User: The target is an ester cyclase from Roseobacteraceae: MAHGEAQIGPEGYLADYHRWRAAFPDGQVKVVNVITGGDGPDGWAVVEFLNRGTQTGPLHSTLGEFPRSGRRMEVRYCSVMRVQDGKVVEGRDYFDSASIARQLGLVD

The starting nanobody, numbered sequentially along its chain, is: QVQLVESGGGLVQAGASLRLSCAASGSYDTSGIRLMGWYRQAPGKQRELVAAIVIANGATNYADSVKGRFTISRDRAKNMVYLQMNSLKPEDTAVYYCNFKEVLFREATESWGQGTQVTVSS

Structure prediction before any mutation:
């Protein structure tokens, strides 16, 4: 099932973007849904993304570095962001890591 | 929980070949990601990756210093990996360590072998 990973501020998001671009240089990210809630400068935003790509580079993660597999991957993920005083102060990404592992051939 | 048994090290002349073997045994979940490989450490230096292989799909990665000379391979059924080291150079002298990494439920665990010495004389 999907797993969350907290990211605070734009530096965290840029680091994740670079890791994904390194693994999937042909990667495409499509926004498929945006939901907002709360009062004025405080509240929550939820963004659903569809990521597609071919793993032609190594995948660097906190769980390890995985050699390029040459395989295609498609995954939907969801970012849940908390906003205070008009700024993103916390974010969590939820995605199906088991599906990613199967698509890339990391598991039998 | 996972034990690694390395073999195949020794003393050789420059230009020679050696084949290292590593067998993984013990408790692990075969439904997880299994990454095996070889690291090496020369005296006074940090341990460095030599080669790695994903057990399920066979994808490999090599340090630049060994590309074209070393080949990693695996036996999926036996959870074994091999390192064929050709055209050995004195700078390949090091203790070679087998590494087994398992990723399950967003947890990564690592196991290391005792190491096997490879010495290449000029």
């Amino acid at each position: 099932m999907a797993h969350g990973e907290a990211q605070i501020g734009p530096e965290g998001y840029l680091a994740d973007y670079h890791r994904w671009r390194a693994a999937f240089p042909d990667g495409q990210v499509k926004v498929v849904n945006v939901i907002t809630g709360g009062d004025g400068p405080d509240g929550w935003a939820v963004v659903e993304f569809l990521n597609r790509g071919t793993q032609t580079g190594p995948l660097h993660s906190t769980l390890g570095e995985f050699p390029r597999s040459g395989r295609r991957m498609e995954v939907r993920y969801c970012s849940v962001m908390r906003v205070q005083d008009g700024k993103v102060v916390e974010g969590r990404d939820y995605f199906d890591s088991a599906s990613i592992a199967r698509q890339l051939g990391l598991v039998d | 929980q996972v034990q690694l048994v390395e073999s195949g090290g020794g003393l050789v002349q420059a230009g020679a070949s050696l084949r290292l073997s590593c067998a993984a045994s013990g408790s692990y979940d075969t439904s997880g990601i299994r990454l095996m490989g070889w690291y090496r450490q020369a005296p006074g230096k940090q341990r460095e990756l030599v080669a790695a292989i994903v057990i399920a799909n066979g994808a490999t990665n090599y340090a630049d210093s060994v590309k074209g000379r070393f080949t990693i391979s695996r036996d999926r059924a036996k959870n074994m990996v091999y390192l064929q080291m050709n055209s050995l150079k004195p700078e390949d002298t090091a203790v070679y360590y087998c590494n087994f990494k398992e990723v399950l439920f967003r947890e990564a665990t690592e196991s290391w072998g005792q190491g096997t010495q490879v010495t290449v004389s000029s």

Expert: All structures and outcomes here come from prediction, not measurement, and real binding may differ.

User: Give me a call on R34→H, A56→K and R106→M together in the binder: keep, cut, or indifferent?

Expert: Indifferent; predicted binding is flat. CDR1's H34 gives up the salt bridge to target D108, and binder N57 loses a hydrogen bond to target G105. New contacts may compensate: K56 in CDR2 reaches target L106, M106 in CDR3 reaches target L63, and binder L35 meets target P67. The starting design remains the current lead.

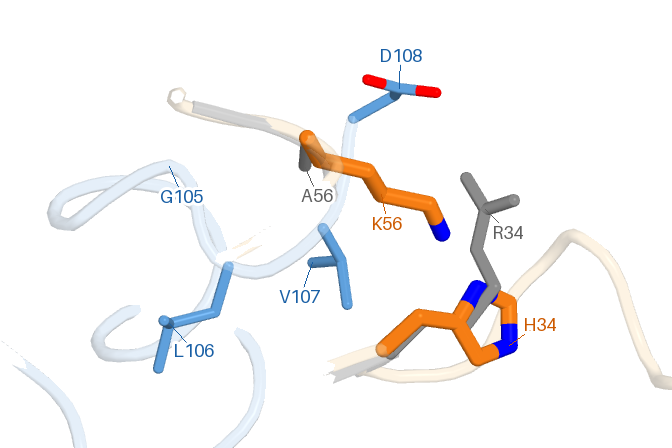
A56→K and R34→H near target G105, L106, V107 and D108, with old side chains gray, new ones orange and target residues blue. Each close-up shows one of several predicted models, with close polar atoms joined by dashes; the text goes by what most predictions agree on, which may be fewer bonds.

User: Classify the effect of I33→T, L35→G and A108→P on binding: increased, decreased, or unchanged.

Expert: Sharply decreased in the prediction, with no reliable docking. Binder I33 in CDR1 normally rests against target F66 and L106, and A108 in CDR3 against target L63. Lost hydrophobic surface or a proline-constrained loop could be responsible.

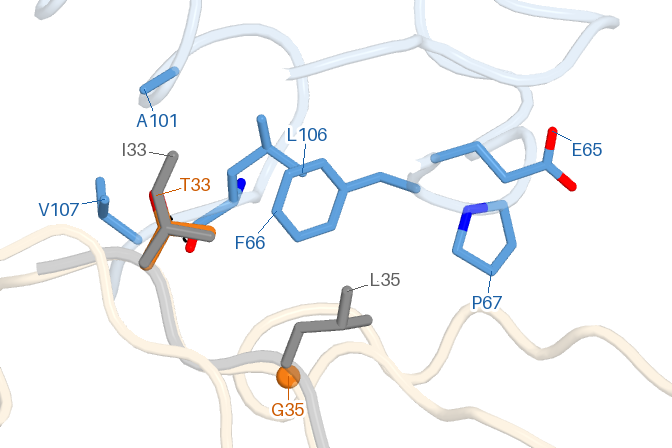
I33→T and L35→G near target E65, F66, P67 and L106.

User: Tag the N57→L mutant as better, worse, or a tie.

Expert: Much worse, with no convincing complex predicted. N57 in CDR2 hydrogen-bonds to the backbone of target L104 and G105. Leucine is similar in size but lacks the amide, which suggests that polar bonding matters here.

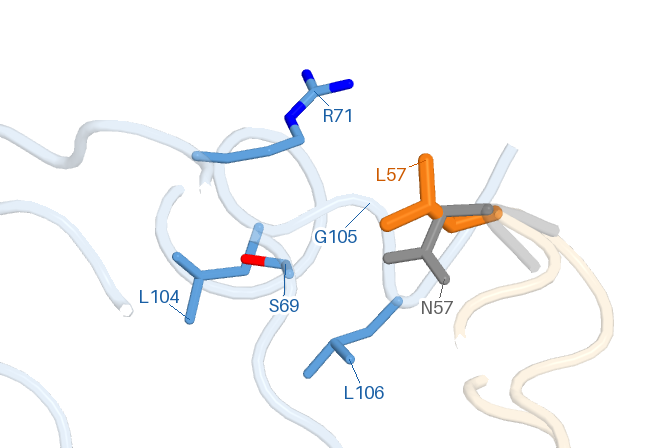
N57→L beside target L104, G105 and L106.

User: Which direction does affinity move with G32→W, N57→D and R106→K?

Expert: Predicted affinity moves steeply downward, and the placement becomes uncertain. This mutant adds bulk where CDR1 skims target L106 and V107, removes the binder's N57 amide and alters its contact with target H3. Their effects cannot be separated here.

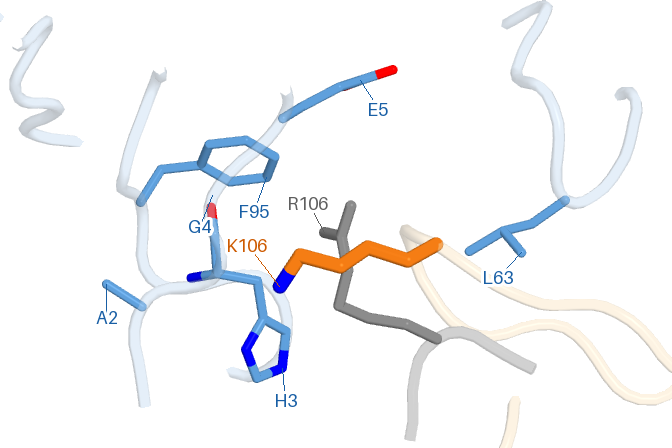
R106→K, overlaid on the current lead's pose, near target H3, L63 and F95.

User: Is G32→L likely to be harmful to binding?

Expert: Yes, it is predicted to be harmful. Like glycine, leucine only grazes target L106 and V107, so the contacts don't explain the loss. CDR1 may need glycine's backbone freedom.

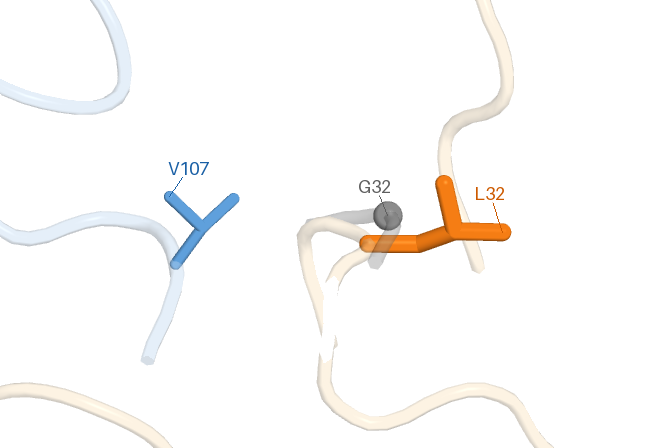
G32→L near target V107.

User: Does N57→D alone strengthen binding?

Expert: No, modelled binding gets far weaker, with no dependable arrangement. Aspartate keeps asparagine's shape, but its charged side chain cannot donate hydrogen bonds. As with leucine, the likely problem is losing a donor for the target backbone at L104 and G105.

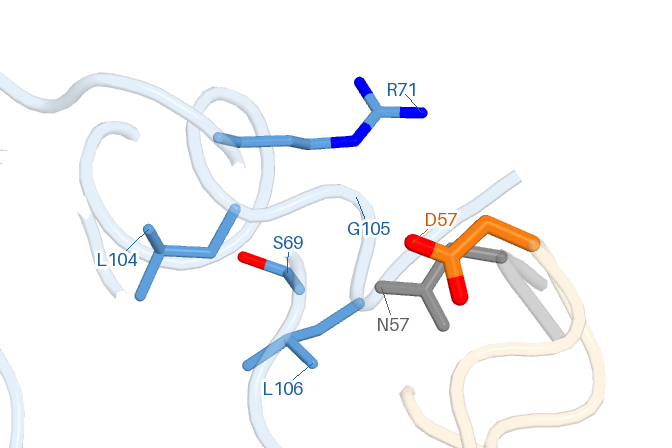
N57→D beside target L104, G105 and L106.

User: Keep, cut, or indifferent on I33→M, V103→W and F105→G?

Expert: Keep; predicted binding improves, and this mutant becomes the current lead. Flexible M33 retains target F66 and L106 while adding A101 and V107. In CDR3, V103 touches only target L63, whereas W103 also covers S61 and F66 and hydrogen-bonds to S61 and T62. Binder K101 joins in against target L63, while binder position 105 makes no lasting contact either way. Broader coverage plausibly helps, but no single substitution can take the credit.

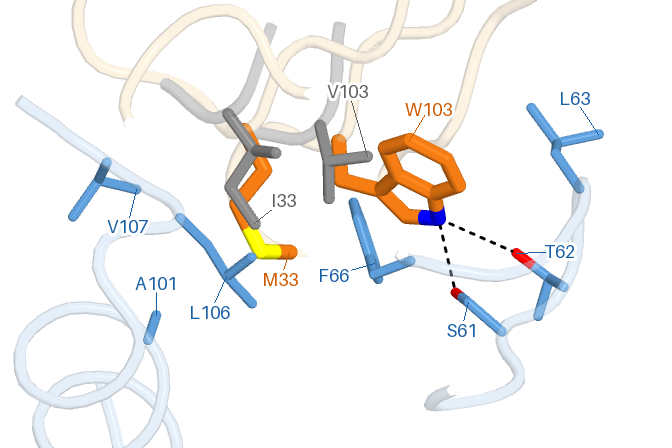
I33→M and V103→W among target S61, T62, L63, F66, A101, L106 and V107.

User: With R34→Q, is binding increased, decreased, or unchanged?

Expert: It is predicted to be about unchanged. Glutamine gives up the salt bridge to target D108 and merely brushes target L106. As the histidine mutant suggests, that bridge seems dispensable. The current lead keeps R34.

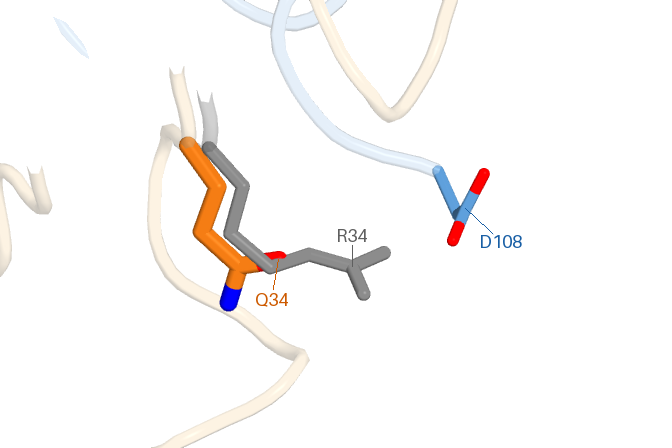
R34→Q near target D108.

User: Is A108→W better, worse, or a tie?

Expert: Far worse by prediction, with no credible binding position. The binder's small A108 sits against target L63, and tryptophan probably overcrowds that spot.

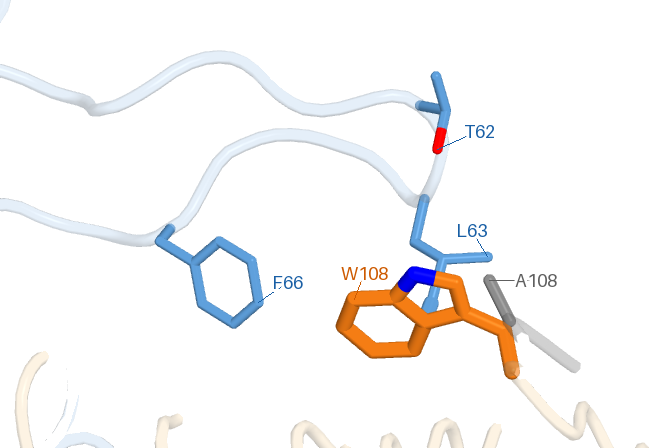
A108→W near target T62, L63 and F66.

User: Which way does affinity move with V54→T?

Expert: Upward in the prediction, making this the current lead. In CDR2, threonine keeps valine's contact with target L106 but trades P67 for F66. Binder L35 also settles against target F66, and binder A59 against target S69. Swapping a methyl for a hydroxyl may let the loops seat more closely, though no new hydrogen bond to the target appears.

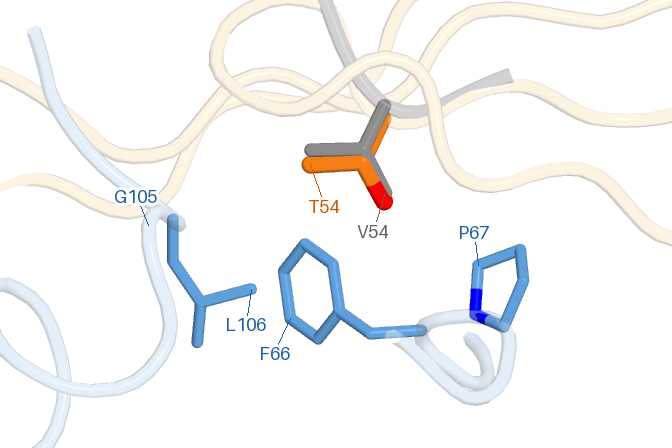
V54→T near target F66, P67, G105 and L106.

User: Are G32→H, N57→Y and T60→N together likely to harm binding?

Expert: Yes, severe harm is expected, and no trustworthy complex emerges. Binder G32 and T60 touch the target only lightly, whereas N57 bonds to its backbone. Losing that amide again is a plausible cause, though the other substitutions may contribute.

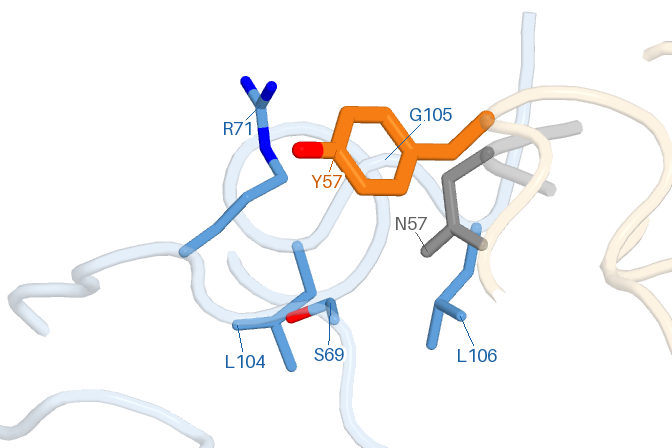
N57→Y beside target L104, G105 and L106.

User: Does combining M33→I, T54→I and W103→I strengthen binding?

Expert: No, predicted binding gets much weaker. I33 loses target V107, and I54 shifts from target F66 back to P67. I103 still touches target L63 and F66 but cannot make tryptophan's hydrogen bonds. The supporting contacts from binder L35, A59 and K101 also vanish. Hydrophobicity alone appears insufficient at these positions.

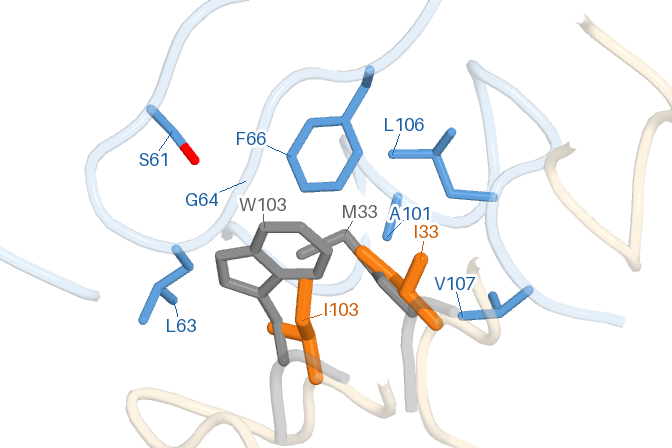
W103→I and M33→I near target S61, L63, F66, L106 and V107.

User: What's the call on G32→S, M33→W and L35→D: keep, cut, or indifferent?

Expert: Cut; predicted binding worsens greatly, leaving the docking unresolved. Binder M33 and L35 both lean against target F66. A rigid ring may crowd that patch, and aspartate brings charge to it, near target E65. Losing the binder's G32 could also matter.

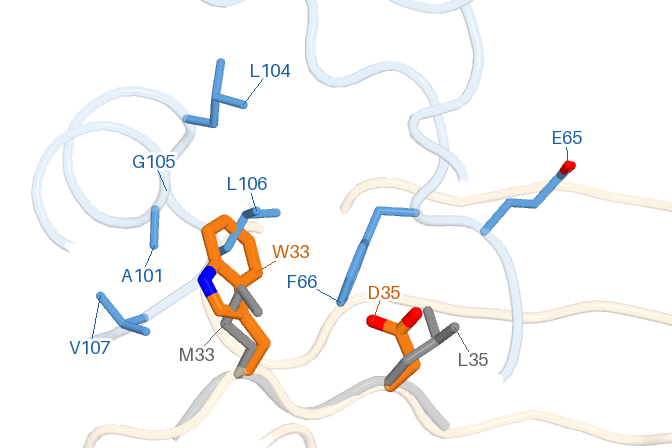
M33→W and L35→D, overlaid on the current lead's pose, near target E65, F66, L106 and V107.

User: Classify binding with L35→G alone: increased, decreased, or unchanged?

Expert: Decreased, according to the prediction. Glycine has no side chain to reach target F66. Binder A59 also loses target S69, and W103 its hydrogen bond to target T62, so leucine seems to support the wider interface.

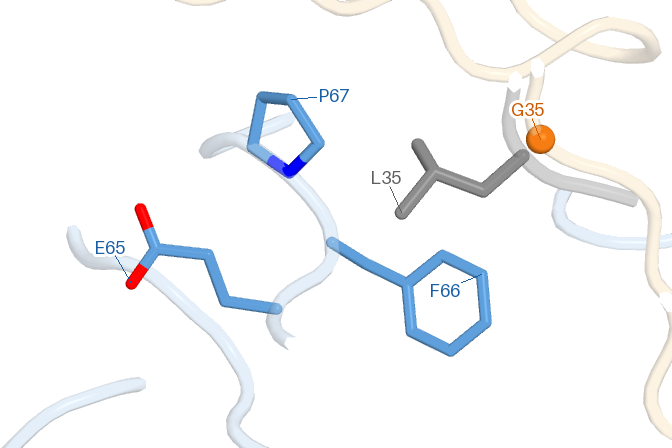
L35→G near target E65, F66 and P67.

User: How would you tag E110→N: better, worse, or tie?

Expert: A predicted tie. In CDR3, glutamate just skirts target L63, while neutral asparagine lies against it. The closer contact brings no clear benefit, so the current lead keeps E110.

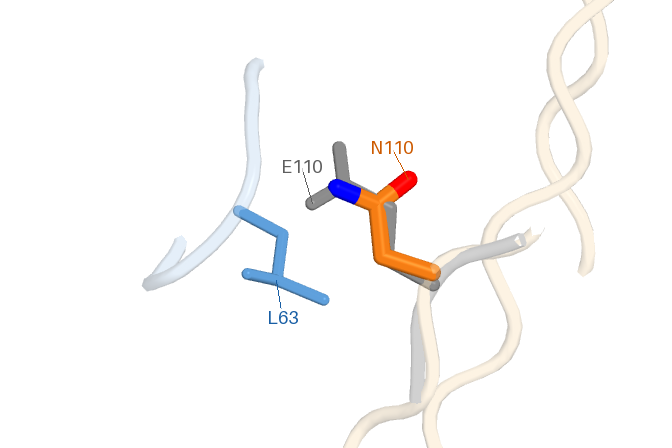
E110→N near target L63.

User: In which direction does R34→D move affinity?

Expert: Far downward in the prediction, with no well-defined complex. Aspartate puts a negative charge where arginine pairs with target D108. Since glutamine is tolerated, as is histidine in a combined mutant, repulsion is a likelier cause than the missing salt bridge.

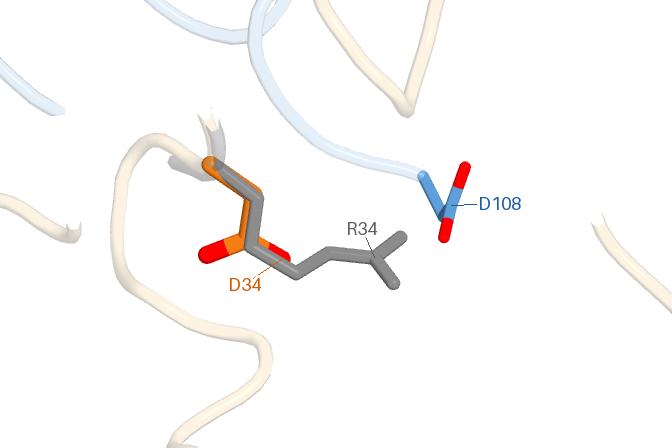
R34→D, overlaid on the current lead's pose, near target D108.

User: Which design is best overall, and what does this target want from a binder?

Expert: The best carries I33→M, V54→T, V103→W and F105→G. It is predicted to bind far better than the starting design, with moderate confidence in its interface.

Its sequence is: QVQLVESGGGLVQAGASLRLSCAASGSYDTSGMRLMGWYRQAPGKQRELVAAITIANGATNYADSVKGRFTISRDRAKNMVYLQMNSLKPEDTAVYYCNFKEWLGREATESWGQGTQVTVSS

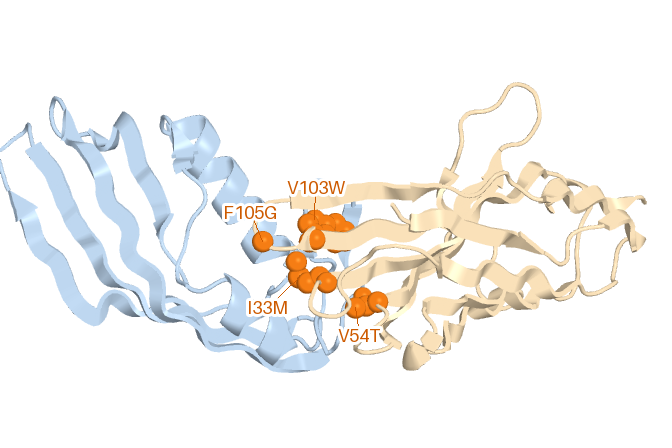
The final complex, with the target pale blue, the binder pale orange and side chains that differ from the start as orange spheres.

The predictions favor covering the target's hydrophobic L63, F66, L106 and V107 while bonding to the polar groups beside them. On the binder, that means flexible M33, hydrophobic L35 and small, polar T54 around target F66. Large W103 spans target L63 and F66 and hydrogen-bonds to S61 and T62, although its benefit is seen only alongside other substitutions.

They also favor keeping the binder's N57 amide against the backbone of target L104 and G105, glycine at binder position 32 and a small residue at binder 108. Binder R34 and framework R76 both pair with target D108, but position 34 also tolerates neutral glutamine.

The changes to avoid, by these predictions, are replacing N57, putting an acidic residue at 34, removing the side chain at 35, and adding bulk at 32 or 108 on the binder.